Designing a minibinder against an Amphi-Trp domain-containing protein

The target is an Amphi-Trp domain-containing protein from Hyphomicrobiales.

Target sequence: MKSAIQLIREADRGQLLADMEDALQEIVNAMELYGGTGDMTIKLKVKKKGDAYMIGSELKFAVPQPPRIEAMFFFDADEGEFTRRDPRQPQIPSVVTADELNRRRNPTE

Starting binder sequence: HSSRSLSSPPTIFVTIVIEFDDDDDDDDKSSRVIFFARITLDDDGDYYIDAYLYFNNNDADDDDIIDAFAFFLYFLLFLFIISN

Co-folded model of the target and the binder:
Amino acid sequence: MKSAIQLIREADRGQLLADMEDALQEIVNAMELYGGTGDMTIKLKVKKKGDAYMIGSELKFAVPQPPRIEAMFFFDADEGEFTRRDPRQPQIPSVVTADELNRRRNPTE
Amino acid sequence: HSSRSLSSPPTIFVTIVIEFDDDDDDDDKSSRVIFFARITLDDDGDYYIDAYLYFNNNDADDDDIIDAFAFFLYFLLFLFIISN
Repeated sequence: MKSAIQLIREADRGQLLADMEDALQEIVNAMELYGGTGDMTIKLKVKKKGDAYMIGSELKFAVPQPPRIEAMFFFDADEGEFTRRDPRQPQIPSVVTADELNRRRNPTE
Repeated sequence: HSSRSLSSPPTIFVTIVIEFDDDDDDDDKSSRVIFFARITLDDDGDYYIDAYLYFNNNDADDDDIIDAFAFFLYFLLFLFIISN
């Protein structure tokens, strides 16, 4: 007279149940913070071999994620790459960064 | 409360699959029980649960089906406990 709850409780020496609890808590926490959709899937594979049972288990879950920020990129066909600036738009030539000054091999000190 | 625009409500999907396979049998038959629940959080903070039971193939013992159903009920209770 073994119940399914005892199989879950004892699967993987109790690690499956602990992982299910942790995953569900993580999903609920994220859903309450920023909404969205979470999921959890548990698979039990029960294989009978004569008088014995082999029990395999899998746990998968997905936590809701916060929305991502959109970014605009332009494709520069001459360089074959994406850029943050429109390569056809005129540049403002007046700004030089400290990194550019360092790369010009000025003497340090 | 005003309408929250067009976004879907917060939702959790829970799926439990139990596969039964008898390796001593030459038949390539297996039995599967699937519990599916959709848990939705409404604007008042109340959880709303839709639960479904699916199974195929009649080779599973009645005891296996009863055990799987008992687990599903206990798991739903556990879910409510951690949602306090």

All structures and effects described here are computed, and none is measured by experiment.

Round 1 tries I12V+D23N. The binder's I12, on its first strand, touches the target's I27 and M31, while its loop residue D23 lies against target K47 and K49, forms a salt bridge with K47 and shares a backbone hydrogen bond with K48. The variant is predicted to bind worse than the start and is dropped. The model cannot place it reliably, so its contacts are unknown. Valine offers less nonpolar surface and asparagine has no charge, and either loss could matter.

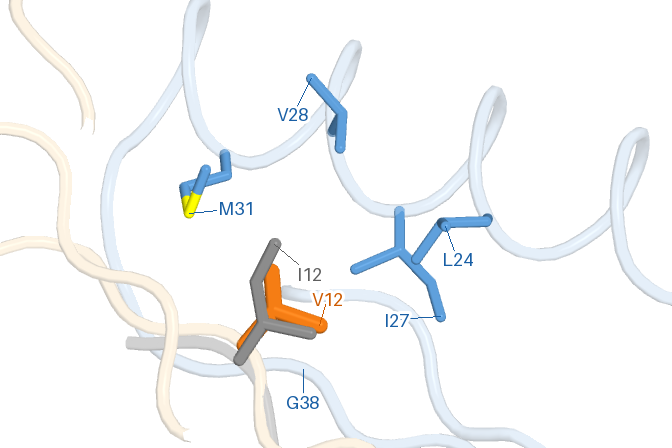
I12V near target I27, V28 and M31, with the old side chain in gray, the new one in orange and target residues in blue. Each close-up shows one of several predicted models, with close polar atoms joined by dashes; the discussion ignores those that don't recur across predictions.

Round 2 makes E19D+L41F. The binder's E19 pairs its backbone with target L44 and V46, and L41, on the second strand, rests against target M31. By the model, this design is less likely to bind, so the start is retained. Again the docking is uncertain. Aspartate tends to suit strands less well than glutamate, and phenylalanine may crowd M31.

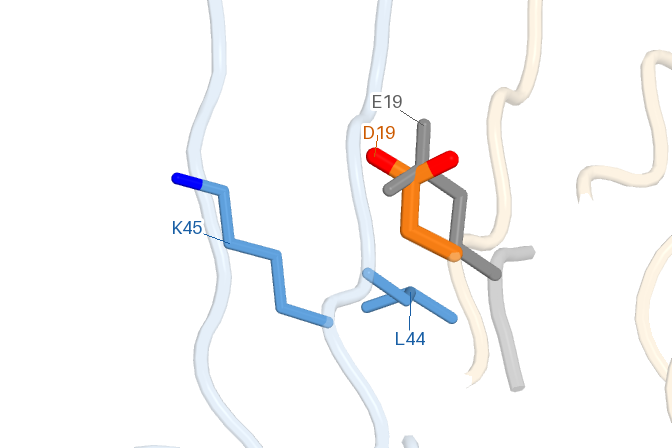
E19D beside target L44 and K45.

Round 3 brings S5N+I12L. The binder's S5 is a loop residue with no lasting target contact, and I12 touches target I27 and M31. The pair is predicted to bind better and becomes the best design so far. N5 stays clear of the target, while L12 keeps both contacts and adds target G38 and D39. Nearby, binder L41 shifts from target M31 to E32, Y47 leaves M31 and F13 leaves D39. Leucine branches farther from the backbone than isoleucine, which may help it fit between the target's helix and strand, though it is not tested alone.

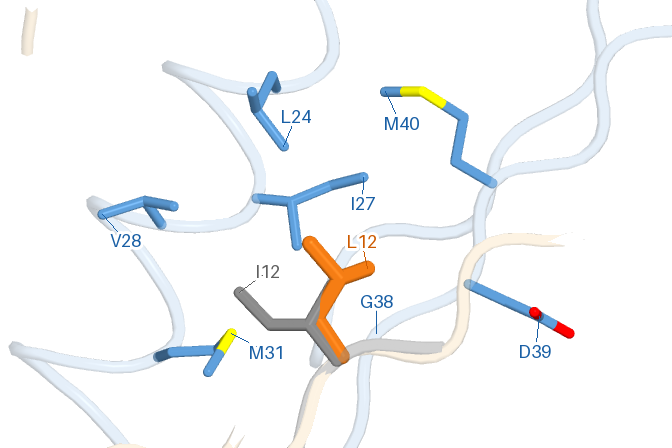
I12L among target I27, M31, G38 and D39.

Round 4 tests F13H+V17I on the first strand. The binder's F13 covers target T37 and makes backbone hydrogen bonds with G38 and M40, and V17 bonds likewise with I42 and L44. Predicted binding is about the same, and neither swap is kept. H13 loses T37, I17 picks up target K43, and the backbone bonds survive. Strand pairing uses main-chain atoms, which may explain the tolerance, although a loss and a gain could also be cancelling.

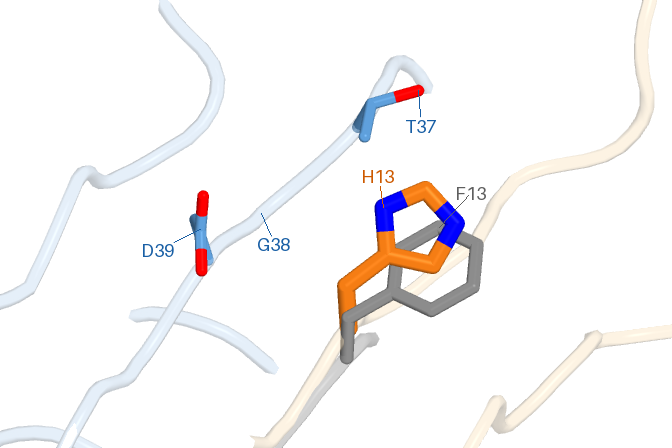
F13H next to target T37, G38 and D39.

Round 5 changes the binder's helix with F72Y+L76S+F80W. None of the three residues has a steady hold on the target. The model finds the variant about as likely to bind as the best design so far, which stays in place. The new side chains make no regular contact either, so these positions probably face away from the interface.

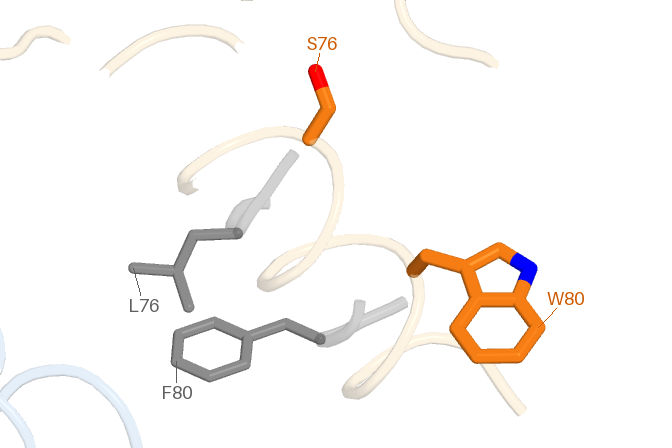
F80W and L76S, with the old binder laid onto the new pose and no target residue close enough to draw.

Round 6 combines P10Y+L76W. The binder's P10, just before the first strand, sits against target M31 and G35, while L76 is off the interface. Predicted binding is far worse, and both swaps are discarded. No dependable complex emerges. Since position 76 has already accepted serine, suspicion falls on the loss of the compact, rigid proline, but a bulky tryptophan could cause trouble of its own.

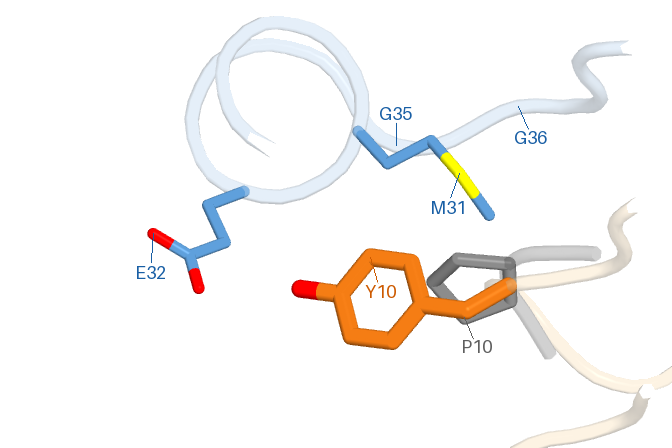
P10Y near target M31, G35 and G36.

Round 7 introduces L12T+F20S+F80H. The binder's L12 touches target I27, M31, G38 and D39, F20 touches V46, and F80 has no regular partner. This variant is much less likely to bind, by the model, and is set aside. Its position on the target is unresolved. Two nonpolar interface residues become small and polar at once, which plausibly removes much of the strand's buried surface.

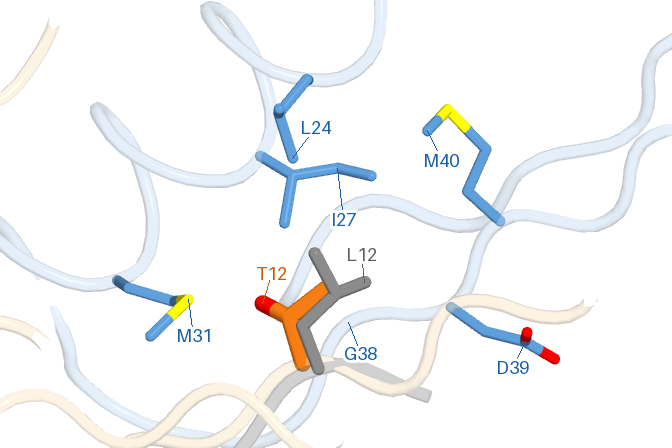
L12T among target I27, M31, G38 and D39.

Round 8 tries P10H+I39L. The binder's P10 meets target M31 and G35, and I39, on the second strand, only grazes M31. The design is predicted to bind far worse and goes no further. The model settles on no trustworthy arrangement. I39L is chemically mild, so replacing proline is the likelier cause.

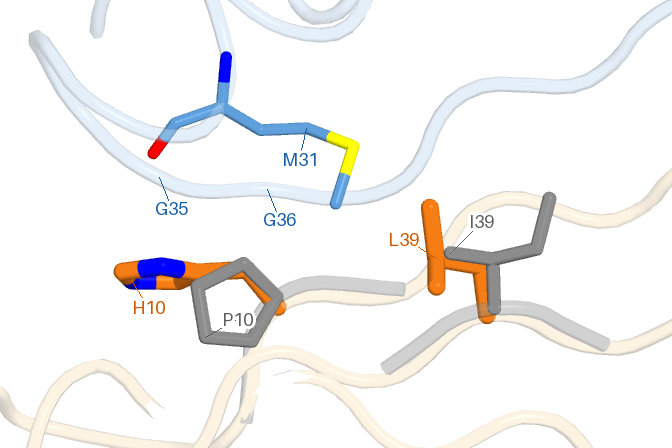
P10H and I39L around target M31, G35 and G36.

Round 9 pairs P10V+L41F. The binder's P10 lies against target M31 and G35, and L41 against E32. The model rates binding as far less likely, leaving the best design so far unchanged. The complex is again too uncertain to read. Aromatic, polar and small aliphatic replacements for P10 have now all fared badly, suggesting that its backbone constraint matters. Each came with another swap, however, and L41F also appears in the setback of round 2.

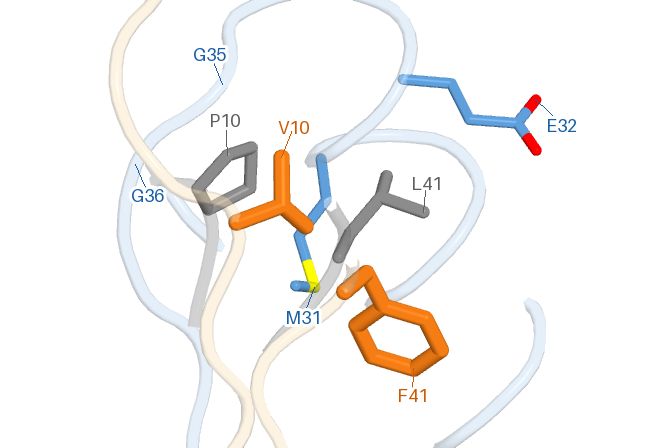
P10V and L41F near target M31, E32 and G35.

Round 10 makes F80I+N84A, at two positions near the binder's C terminus that do not engage the target. Predicted binding hardly moves, and the swaps are not adopted. Neither new residue reaches the interface. Together with round 5, this suggests that position 80 is permissive.

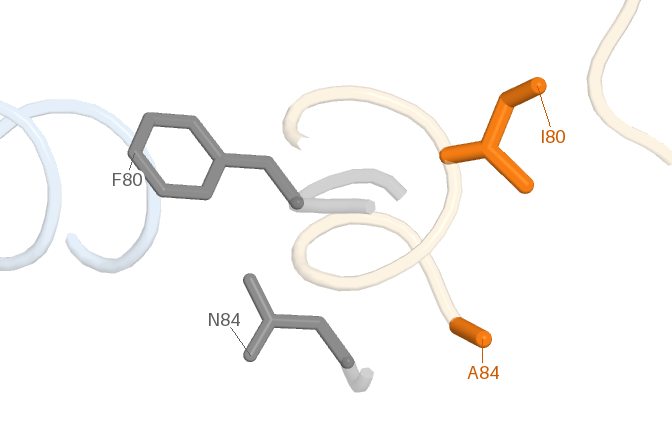
F80I and N84A, with the old binder laid onto the new pose and no target residue near enough to show.

Round 11 tests D21E+I66E. The binder's D21, late in the first strand, makes backbone hydrogen bonds with target V46 and K48, and I66, in the helix, has no steady contact. The result is predicted to bind far better, and both swaps enter the best design so far. Binder E21 keeps the backbone bonds, forms a salt bridge with target K45 and lies along K47. Glutamate's extra methylene probably brings its charge within reach of the lysine. E66 makes no lasting contact, but may contribute by replacing a greasy side chain with a soluble one. Elsewhere, binder L41 regains target M31, F71 gains L17 and Y74 gains M20.

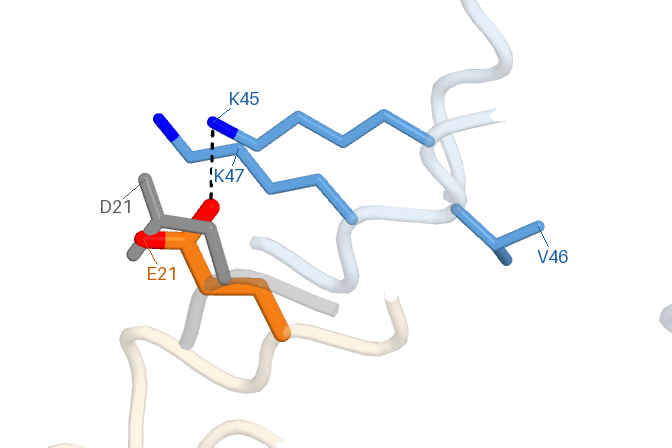
D21E beside target K45, V46 and K47.

Round 12 brings V17Q+L77R+I81L. The binder's V17 bonds through its backbone to target I42 and L44, while helix residues L77 and I81 stay off the target. By the model, this design is more likely to bind, and all three swaps are carried forward. Q17 keeps the same bonds, and R77 and L81 add no direct contact. The gains lie elsewhere, with binder T15 meeting target T41, binder E21 settling against K45 and L79 reaching L24. A more polar surface may help, but the contacts do not reveal which swap is responsible.

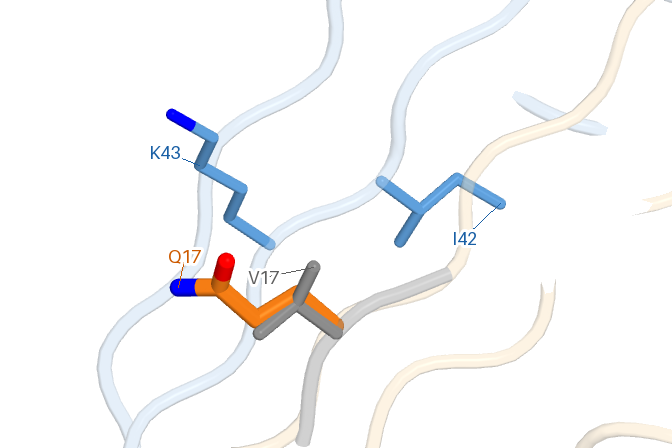
V17Q next to target I42 and K43.

Round 13 combines T11I+D23E. The binder's T11 pairs its backbone with target G36 and G38, and D23 has a salt bridge to K47 and a backbone bond to K48. The variant is predicted to bind far worse and is dropped. Both new residues preserve these interactions, although binder L41 loses target M31. The contacts do little to explain so large a decline.

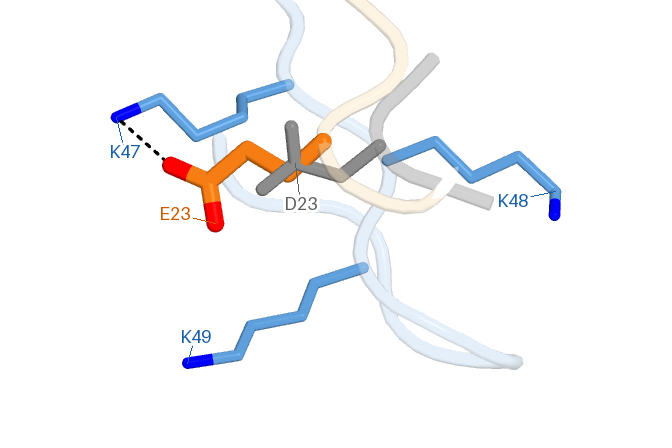
D23E near target K47, K48 and K49.

Round 14 tries T11I+F13N. The binder's T11 bonds to the backbone of target G36 and G38, and F13 bonds to G38 and M40 while covering T37. Binding is much less likely, by the model, so neither swap stays. The strand pairing holds, and N13 trades T37 for a hydrogen bond to target D39. Binder L41 loses target M31, binder E21 fits less closely against K45, and D24 loses its bond to G50. T11I is common to this round and the previous one, hinting that threonine's smaller, polar side chain suits this spot.

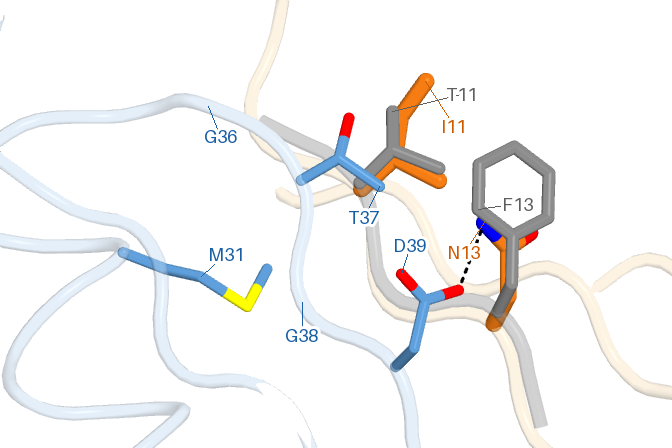
F13N and T11I along target G36, T37, G38 and D39.

Round 15 introduces V14I+N58D+I82M. The binder's V14 just brushes target M40, N58 is in a loop off the interface, and I82, in the helix, touches target L24, Q25 and V28. The model predicts far worse binding, and the swaps are discarded. The new residues have the same partners as the old, but binder I16 loses target I42, L41 loses M31 and F71 loses L17, while F13 gains D39. Altered side-chain shapes may loosen the nonpolar core, though no single cause stands out.

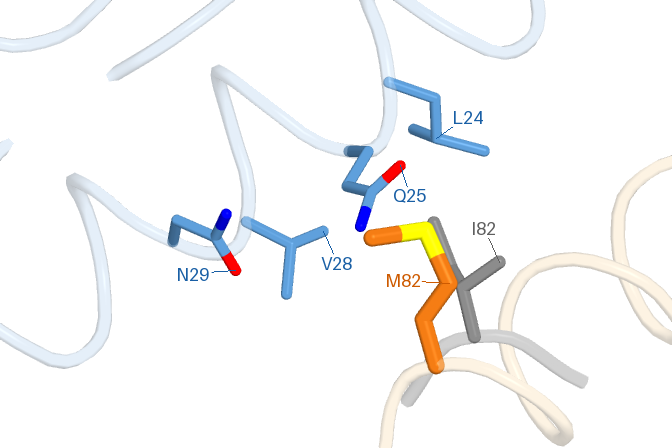
I82M against target L24, Q25 and V28.

Round 16 makes D67I+F78Y in the helix. The binder's D67 touches target M1 and A4 and hydrogen-bonds to the M1 backbone, and F78 rests on target E21 and L24. This design is predicted to bind worse and is not kept. I67 touches target A4 and Y53 but gives up M1, while Y78 retains its neighbors. A few contacts also lapse elsewhere, including binder T15 with target T41. Isoleucine's side chain cannot hydrogen-bond, which may account for the decline.

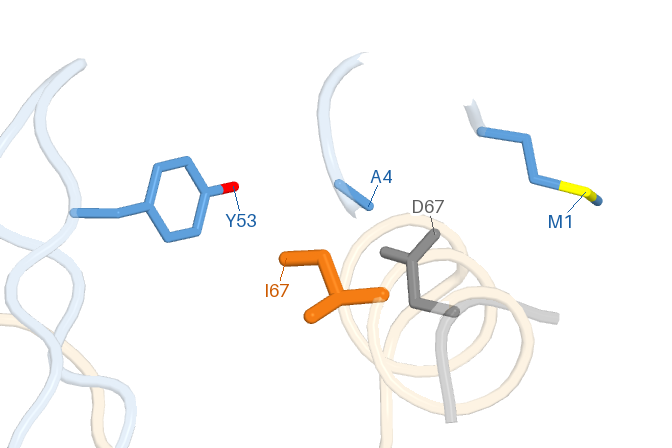
D67I near target M1, A4 and Y53.

Round 17 tests L12I+Q17Y. The binder's L12 touches target I27, M31, G38 and D39, and Q17 pairs with the backbone of I42 and L44. By the model, the variant is far less likely to bind, and it is set aside. I12 keeps I27 and M31 and adds V28, but lets go of G38 and D39. Y17 leans on target K43, while binder T15 loses T41 and binder E19 and E21 lose close contact with K45. The result agrees with round 3 in favoring leucine, although the large tyrosine may also disturb neighboring side chains.

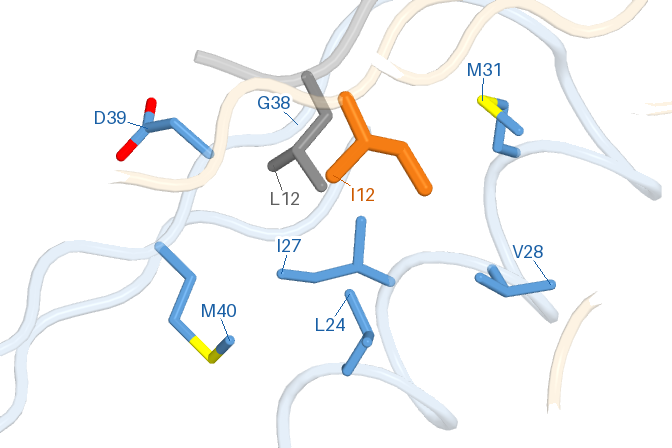
L12I among target I27, V28, M31, G38 and D39.

Round 18 pairs L41A+D67A. The binder's L41 touches target M31 and E32, and D67 contacts M1 and A4, with its hydrogen bond to M1. Predicted binding is far worse, so the best design so far stands. A41 no longer reaches the target, and A67 keeps only A4. Binder I16 also loses target I42, and F71 loses L44. Trimming both side chains probably weakens two separate anchors.

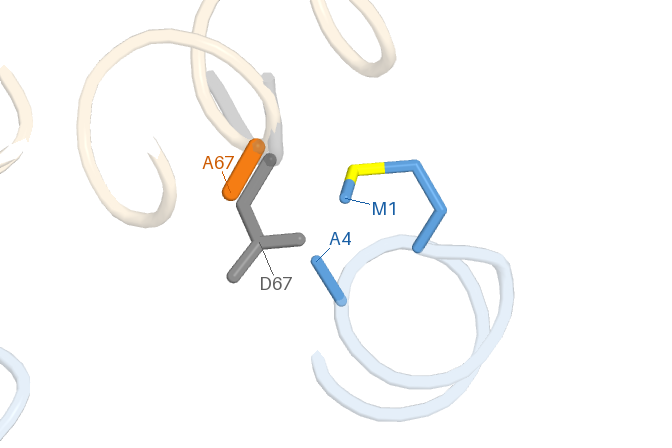
D67A beside target M1 and A4.

Round 19 brings I16M+E19K. The binder's I16 touches target I42, and E19 lies against K45 while bonding to the backbone of L44 and V46. The design is predicted to bind far worse and is dropped. M16 adds target I8, and K19 keeps the backbone bonds but leaves K45. Binder E21 also slips off target K47, and D24 loses G50. Repulsion from the target's lysines is a plausible reason, though the flexible methionine may share the blame.

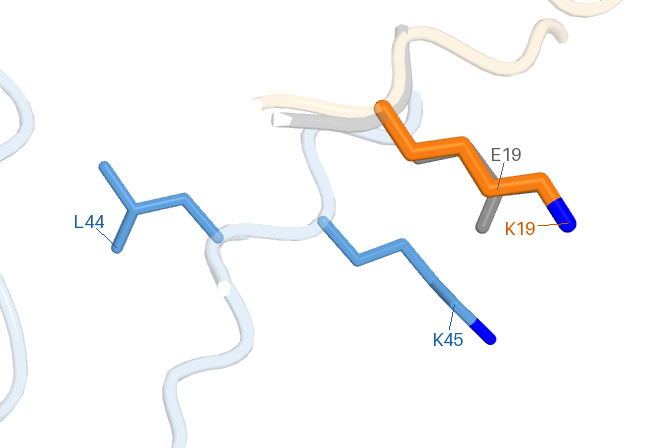
E19K next to target L44 and K45.

The best design overall comes from round 12 and carries S5N+I12L+V17Q+D21E+I66E+L77R+I81L. It is predicted to bind far better than the start, and the model is confident of its interface.

Final binder sequence: HSSRNLSSPPTLFVTIQIEFEDDDDDDDKSSRVIFFARITLDDDGDYYIDAYLYFNNNDADDDDIEDAFAFFLYFLRFLFLISN

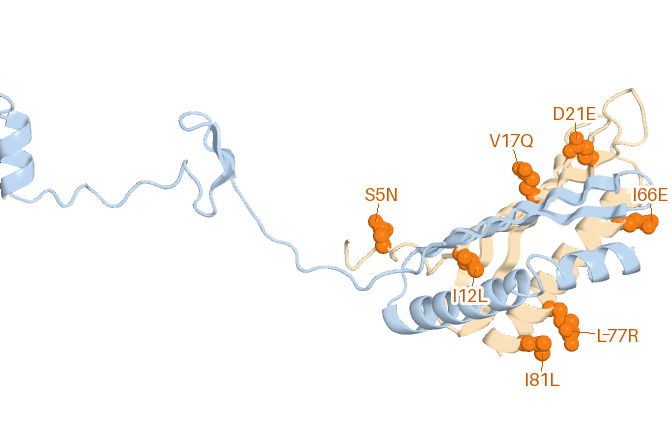
The final complex, with the target in pale blue, the binder in pale orange and side chains that differ from the start as orange spheres.

The predictions favor a binder that lays a strand along the target from G36 to K48, with backbone hydrogen bonds from binder positions 11 to 23. Near target M31, they favor proline at binder position 10, threonine at 11 and leucine at 12 and 41. Along the strand, nonpolar I16, I18 and F20 meet target I42, L44 and V46. Facing target K45 and K47, acidic side chains are preferred, with glutamate at binder positions 19 and 21 and aspartate at 23.

The binder's helix supplies the other main surface. Its F71, Y74, F75, F78, L79 and I82 cover a largely nonpolar patch that includes target I8, L17, M20, L24 and V28, while D67 hydrogen-bonds to target M1. Binder positions 66, 77 and 80 lie off the interface and leave more freedom.

The predictions argue against replacing the binder's P10, putting isoleucine at 11, making 12 and 20 small and polar, changing the size of 41, removing the hydrogen bond at 67 or placing a positive charge opposite the target's lysines. Because every round combines swaps, these preferences remain inferences, strongest where several rounds agree.